The target is the retropepsins domain-containing protein from Candidatus Hakubella thermalkaliphila.

Target sequence: MAYESKYDSDNFKPPAPIIRCSVSNPASPLKTEPVTVIGLVDSGAGITCIPLEVIRELDLKPVDVRTIYAYDGTGERKVIYSAGVHLPTSESPIIRVVGTEDDHALIGRDILNKWKLILNGPQEQLIVE

Starting binder sequence: QADILEIVRVAAEEFAALGDPEDAEYLERWAAENFEDNGDVRDEDVRRRILEILDWFRRKIRQ

A model of the two together, with the target as the first chain:
């Protein structure tokens, strides 16, 4: 089944393609309720990013440290976490993510590359088929 | 080889930007889950260095 959603113009200028998703702790499903976040669709991100405050709230475990490169070639050491990400496409992968200081997630190519994704700018609509 | 000291140090640095006192409790809980209390000199040195990182973090967020 296709999934459709409108761009978000309340939190993003100009309006941005977002997907609401839930994040969970895969190691402790009984202890914490999943947390809903706004996920910004970001094909420039190679790895999905989760707000650090959500990581703390869910008690996600640090599992590694990796160097993540910015577009200017600079590298930054970032902690890797394991997270359950529950998508409105009915997918619920357990993936390795990094933290962000922002209050929204970035949905990166680790997820996006599995989709036929259509960004319809004139209609401010995204579609996942 | 991303060893436990690097993980704790980088995690502490990431959370320091938020400045939230609850992050100290989160980091301490994670460290406690990773400690082995067996009296090994290596384990004692690693534990001491982790505690120094956490002490640095607590001082940082007090400012």
């Amino acid at each position: 089944m296709a999934y459709e959603s409108k761009y978000d113009s309340d939190n993003f200028k100009p309006p941005a393609p977002i997907i609401r998703c839930s994040v969970s702790n895969p190691a402790s499903p009984l202890k914490t309720e999943p947390v809903t976040v706004i996920g910004l669709v970001d094909s420039g991100a190679g790895i999905t990013c989760i707000p650090l405050e959500v990581i703390r709230e869910l008690d996600l475990k640090p599992v590694d440290v990796r160097t993540i490169y910015a577009y200017d070639g600079t590298g930054e050491r970032k902690v890797i976490y394991s997270a359950g990400v529950h998508l409105p496409t009915s997918e619920s992968p357990i993936i390795r993510v990094v933290g962000t200081e922002d209050d929204h997630a970035l949905i990166g190519r680790d997820i996006l590359n599995k989709w036929k994704l259509i960004l319809n700018g004139p209609q401010e609509q995204l579609i996942v088929e | 080889q991303a060893d436990i000291l690097e993980i704790v140090r980088v995690a502490a640095e990431e959370f320091a930007a938020l400045g939230d006192p609850e992050d100290a409790e989160y980091l301490e809980r994670w460290a406690a889950e990773n400690f082995e209390d067996n009296g090994d000199v290596r384990d004692e040195d690693v534990r001491r260095r982790i505690l120094e990182i956490l002490d640095w973090f607590r001082r940082k967020i007090r400012q």

All structures and effects on binding described here come from computed models of the complex, and none has been measured.

What happens when W30L puts a smaller hydrophobic side chain in the binder's second helix?

Result: Predicted affinity is essentially unchanged, and the starting design remains the template. The tryptophan lies against K61 and P62 of the target, whereas leucine reaches only P62. Elsewhere, binder E14 gains contact with target K78, while binder I7 and V10 lose their packing on target D64 and V65, respectively. A large ring appears to be optional here.

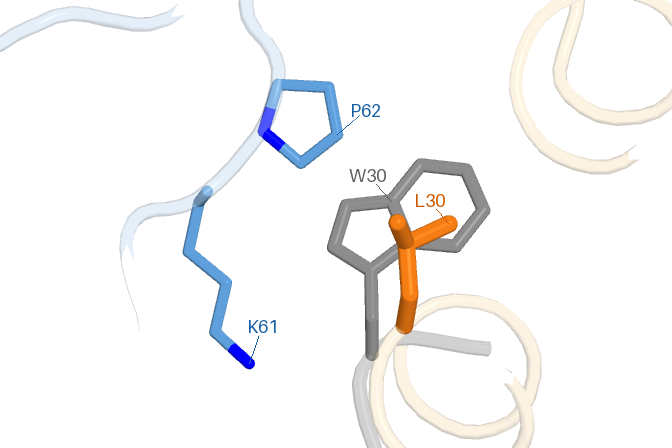
W30L with target K61 and P62, showing the old side chain in gray, the new one in orange and the target's residues in blue. Each close-up shows one of several predicted models, with close polar atoms joined by dashes; a bond that most other predictions lack is treated as absent in the text.

How does F15Q, an exchange of aromatic for polar in the first helix, affect binding?

Result: The calculation strongly disfavors it. F15 rests on L52 and R56 of the target, and with glutamine the binder has no reliably predicted placement. A phenyl ring suits both a leucine and the long hydrocarbon stem of an arginine, and a polar amide is probably a poor replacement against that surface.

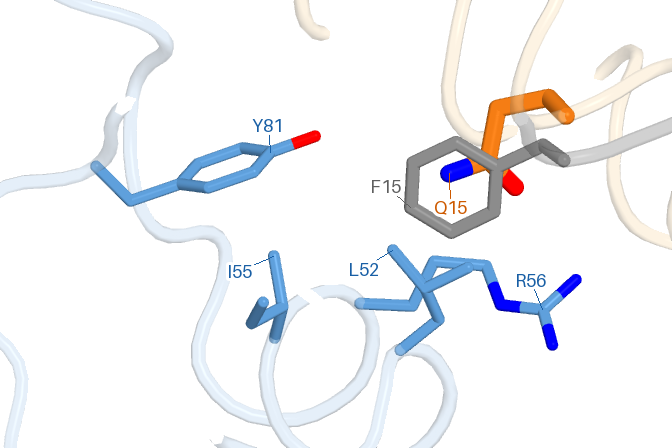
F15Q with target L52, I55, R56 and Y81.

What does D23Y do in the second helix?

Result: Predicted affinity falls sharply. D23 forms a salt bridge with target R56. Tyrosine instead leans on that arginine and hydrogen bonds to target D59, but binder V10 loses contact with target R77, and binder A17 with target E101. The bulky ring may shift the binder enough to cost its first helix more than the new contacts repay.

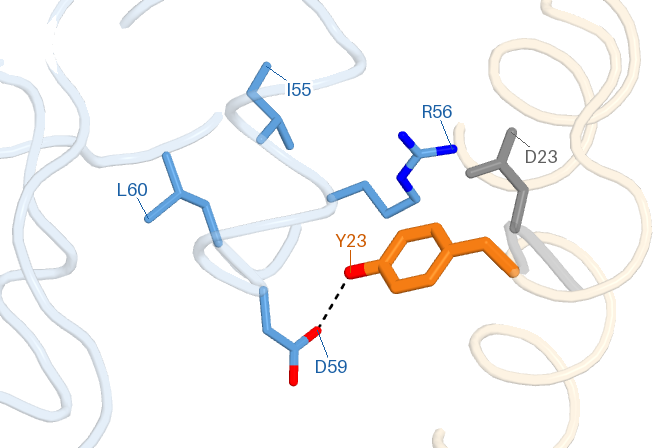
D23Y with target I55, R56, D59 and L60.

How does the first helix respond to the extra bulk of A11V?

Result: Predicted binding is weaker. The alanine only grazes target V79, while valine presses on both V79 and target P62. Once again, binder V10 and A17 lose their contacts with target R77 and E101. Valine may act as a wedge in a tight space, adding local contact at its neighbors' expense.

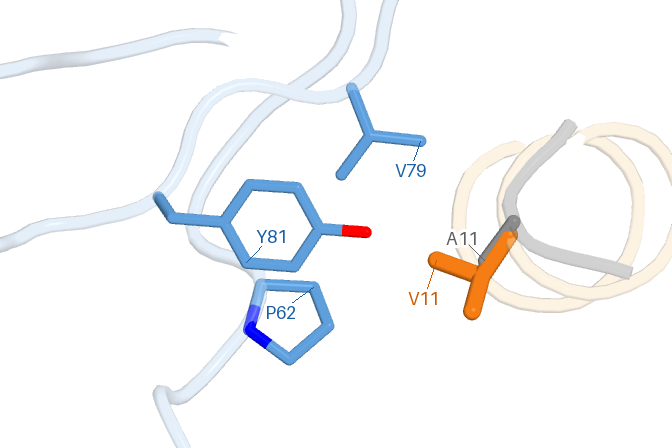
A11V with target P62, V79 and Y81.

Does it matter if I7L swaps one isomer for another in the first helix?

Result: The substitution is expected to reduce affinity. Isoleucine spans P62, D64 and V65 of the target, and leucine keeps D64 and V65 but misses P62. The side chains are equally large and similarly hydrophobic, so the likely difference is shape: isoleucine branches closer to the backbone.

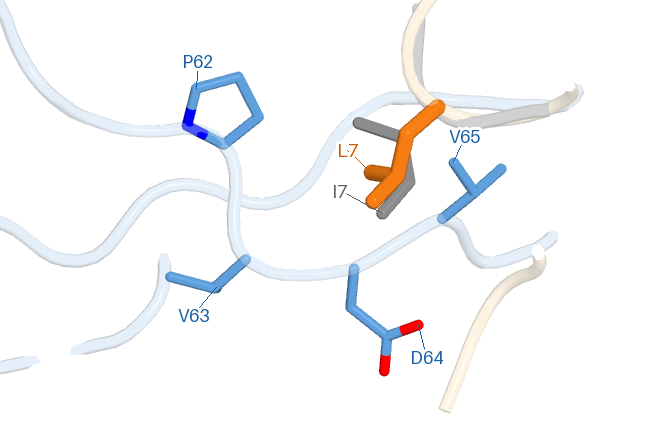
I7L with target P62, V63, D64 and V65.

What about D23S, which places a small, neutral side chain in the second helix?

Result: Predicted affinity rises, and this mutant becomes the template. Serine replaces the salt bridge to target R56 with a hydrogen bond. Nearby, binder E22 trades its own salt bridge with R56 for packing, and binder L18 gains contact with target E53. The starting design surrounds this arginine with acidic D20, E22 and D23, so serine may relieve crowding of like charges without the bulk of tyrosine.

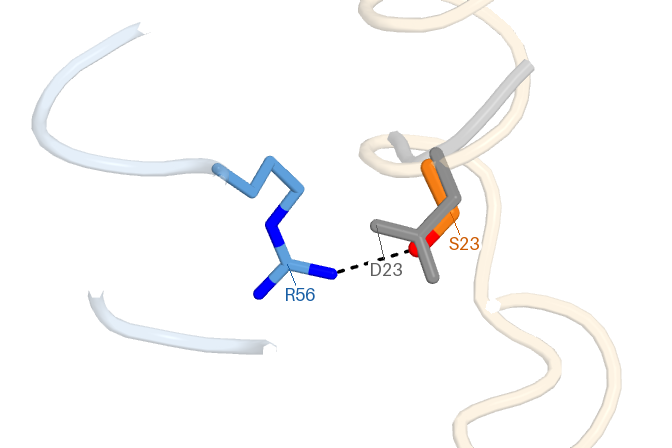
D23S with target R56.

What follows when D20N removes a charge from the loop between the first two helices?

Result: The calculation shows no clear preference, so the template keeps D20. The aspartate's salt bridge to target R56 disappears, and asparagine merely brushes target E53. Binder S23 also loses its hydrogen bond to R56. The contacts do not explain why these losses cost so little.

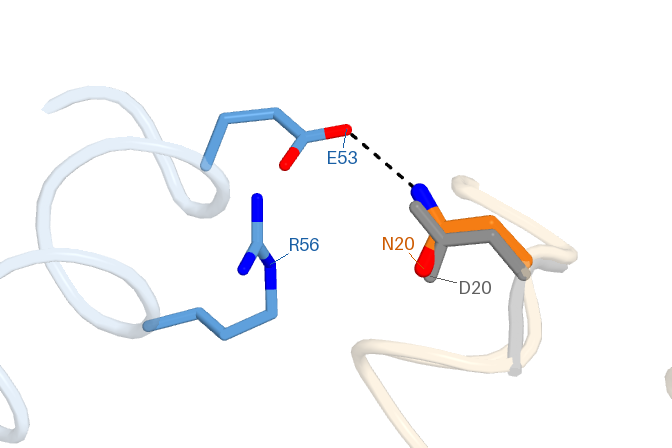
D20N with target E53 and R56.

How does the binder fare with E33A, farther along the second helix?

Result: Predicted binding is much weaker. In the template, E33 sits near the like-charged D59 of the target but also forms a salt bridge with target K61. Alanine removes both interactions, and the model no longer settles on a dependable binding arrangement. The attraction to the lysine may well outweigh the repulsion.

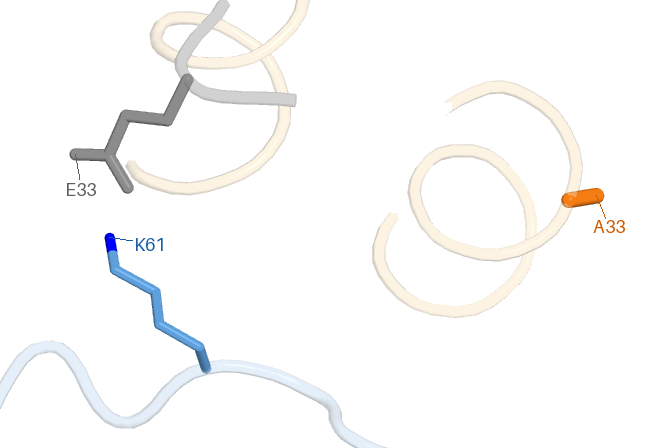
E33A with target K61, the mutant overlaid on the earlier design's pose.

And if E6A makes the same exchange near the start of the first helix?

Result: Predicted affinity drops steeply. E6 lays its stem against target V65 and pairs its charge with target R77. Alanine has neither the reach nor the charge, and the mutant's position on the target becomes uncertain. Both roles could matter, since this substitution does not separate them.

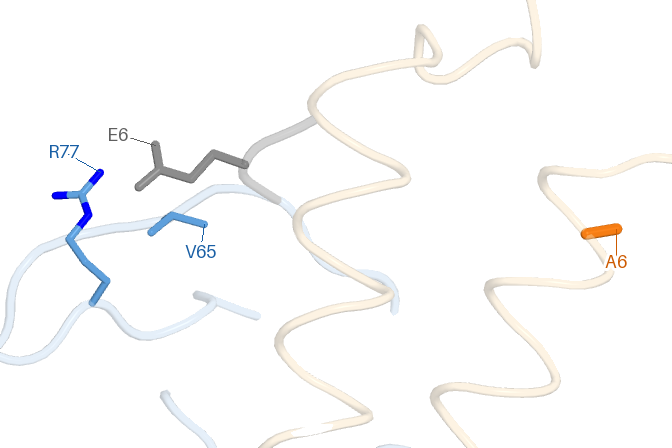
E6A with target V65 and R77, the mutant superimposed on the earlier design's pose.

What is the effect of V10G, one turn along that helix?

Result: A large reduction in affinity is expected. V10 nestles against V65, K78 and V79 on the target's strands, and no trustworthy complex emerges with glycine. Removing the side chain probably leaves a hydrophobic gap, and the flexibility of glycine may also loosen the helix.

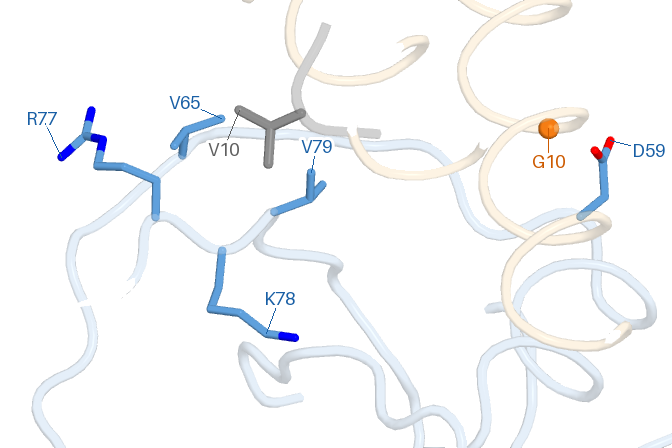
V10G with target D59, V65, R77, K78 and V79, the mutant placed on the earlier design's pose.

Where does A11T, which adds a branched polar side chain to the first helix, leave the design?

Result: Predicted affinity holds about level, and alanine stays. In this template, A11 lightly touches target P62 and V79. Threonine settles against P62, while binder V10 loses contact with target K78, perhaps an even trade. Threonine is close to valine in size, so bulk alone cannot explain their different outcomes, and the two also enter different templates.

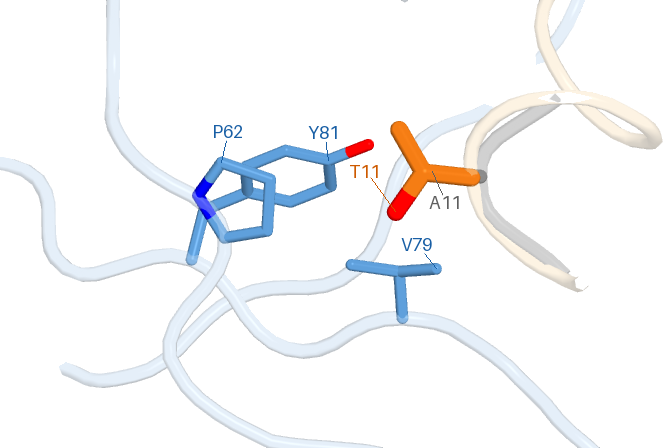
A11T with target P62, V79 and Y81.

How does W30Y, a change of aromatic ring in the second helix, compare with the template?

Result: It is favored by the calculation and joins D23S in the template. Tyrosine gives up the tryptophan's contact with target K61 and keeps the one with target P62. Leucine does the same without a predicted gain, so the contacts alone do not account for the improvement. Aromatic rings often stack well on proline, and tyrosine may fit this one more neatly than tryptophan.

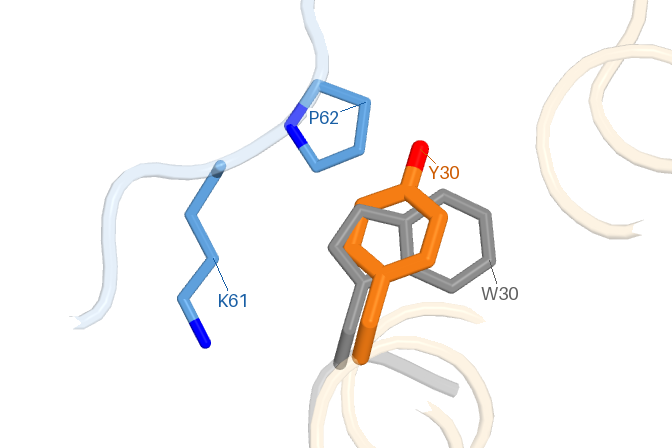
W30Y with target K61 and P62.

What happens with A11L, a longer side chain in the first helix?

Result: Predicted affinity falls a long way. The template's alanine just reaches target V79, and with leucine the binder cannot be placed with confidence. Taken with the valine and threonine mutants, this suggests limited room at position 11: threonine is tolerated, but larger hydrophobic groups are not welcome.

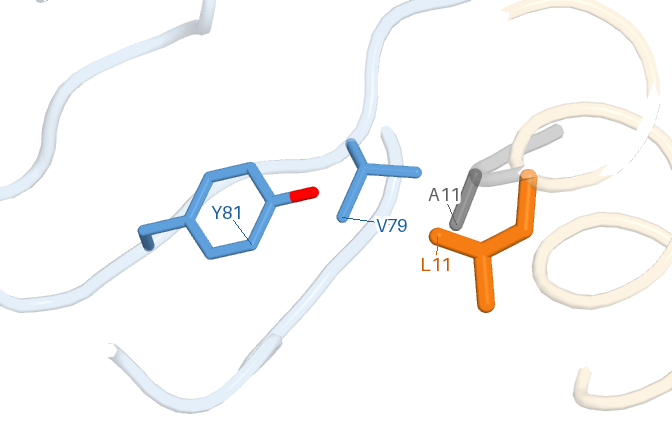
A11L with target V79 and Y81.

Does A2L, at the binder's amino-terminal end, make a difference?

Result: Predicted binding is about as strong as before, and the substitution is not kept. A2 hydrogen bonds through the backbone to target D64 and packs against target V65. With leucine, these give way to glancing contacts with target P62, V63 and D64. This end of the chain seems able to rearrange at little cost.

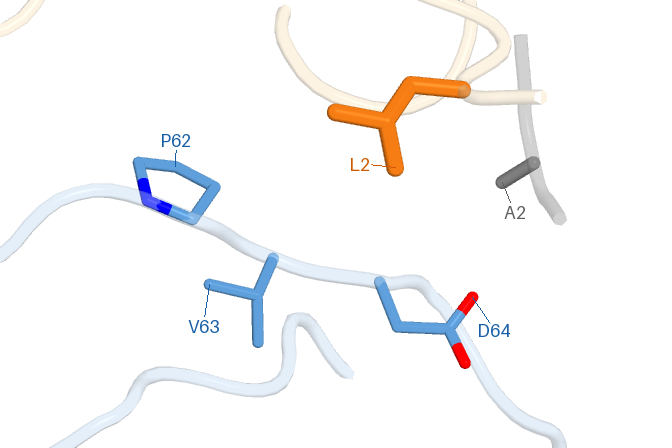
A2L with target P62, V63 and D64, the old binder overlaid on the new pose.

What comes of shortening a side chain early in the second helix with E22A?

Result: No appreciable change in affinity is expected, so the template retains E22. Since D23S, this glutamate has rested against target R56 without forming a salt bridge, and alanine preserves that packing. The useful part of the residue is probably close to the backbone.

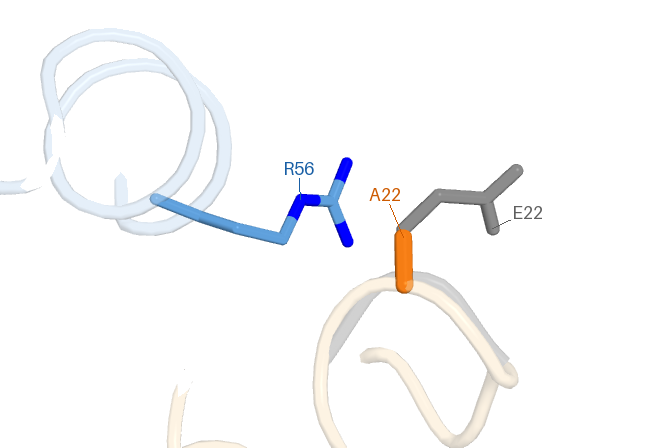
E22A with target R56.

How does F57L in the binder's third helix affect the complex?

Result: The calculation disfavors this mutant. Neither phenylalanine nor leucine makes lasting contact with the target. Even so, binder S23 loses its hydrogen bond to target R56, while binder E14 gains one to target Y81. The effect is presumably indirect, perhaps through altered packing among the binder's helices.

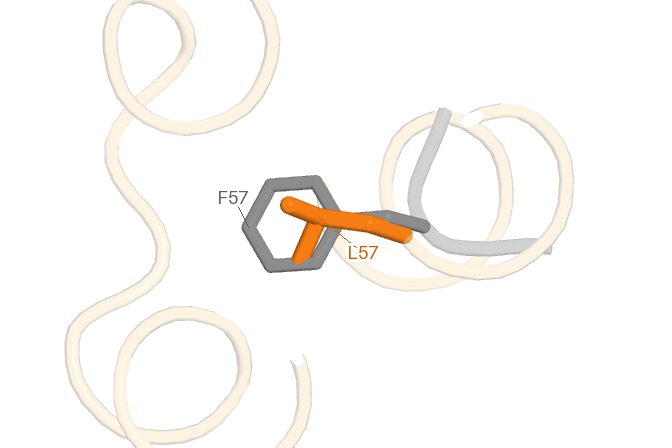
F57L, with no target residue close enough to be drawn.

What does reversing a charge in the second helix with E25R do?

Result: Predicted binding is weaker. Neither side chain touches the target consistently, so the contacts offer no explanation. Arginine might upset the binder's internal charge balance or its longer-range attraction to the target.

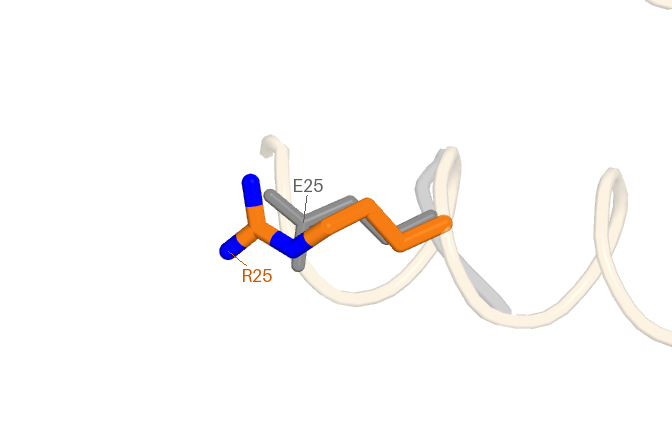
E25R, with no target residue close enough to be drawn.

The best design overall is D23S/W30Y. Its predicted binding is much stronger than that of the starting design, and its interface is modelled with confidence.

Final binder sequence: QADILEIVRVAAEEFAALGDPESAEYLERYAAENFEDNGDVRDEDVRRRILEILDWFRRKIRQ

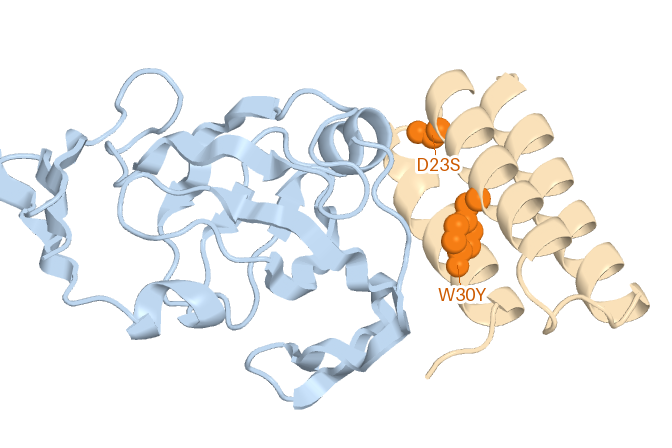
The whole final complex, with the target in pale blue, the binder in pale orange and the side chains changed by D23S/W30Y as orange spheres.

Against this target, the predictions favor a first helix that fits closely along the strands and the adjoining helix. It needs isoleucine at position 7 against target P62 and V65, a hydrophobic side chain such as valine at 10 against target V65 and V79, and a nonpolar ring at 15 against target L52 and R56. Position 11 does best with alanine or threonine. In the second helix, the favored choices are a small, neutral hydrogen-bonding residue at 23, facing target R56, and tyrosine at 30 over target P62.

The calculations also favor keeping the binder's glutamates at 6 and 33, which pair with target R77 and K61, whereas its charges at 20 and 22 each appear dispensable. They argue against tyrosine at 23, valine or leucine at 11, leucine at 7, glutamine at 15, and trimming the side chains at 6, 10 or 33. Binder F57 and E25 are also worth preserving, as substitutions at both reduce predicted affinity even without steady contact with the target.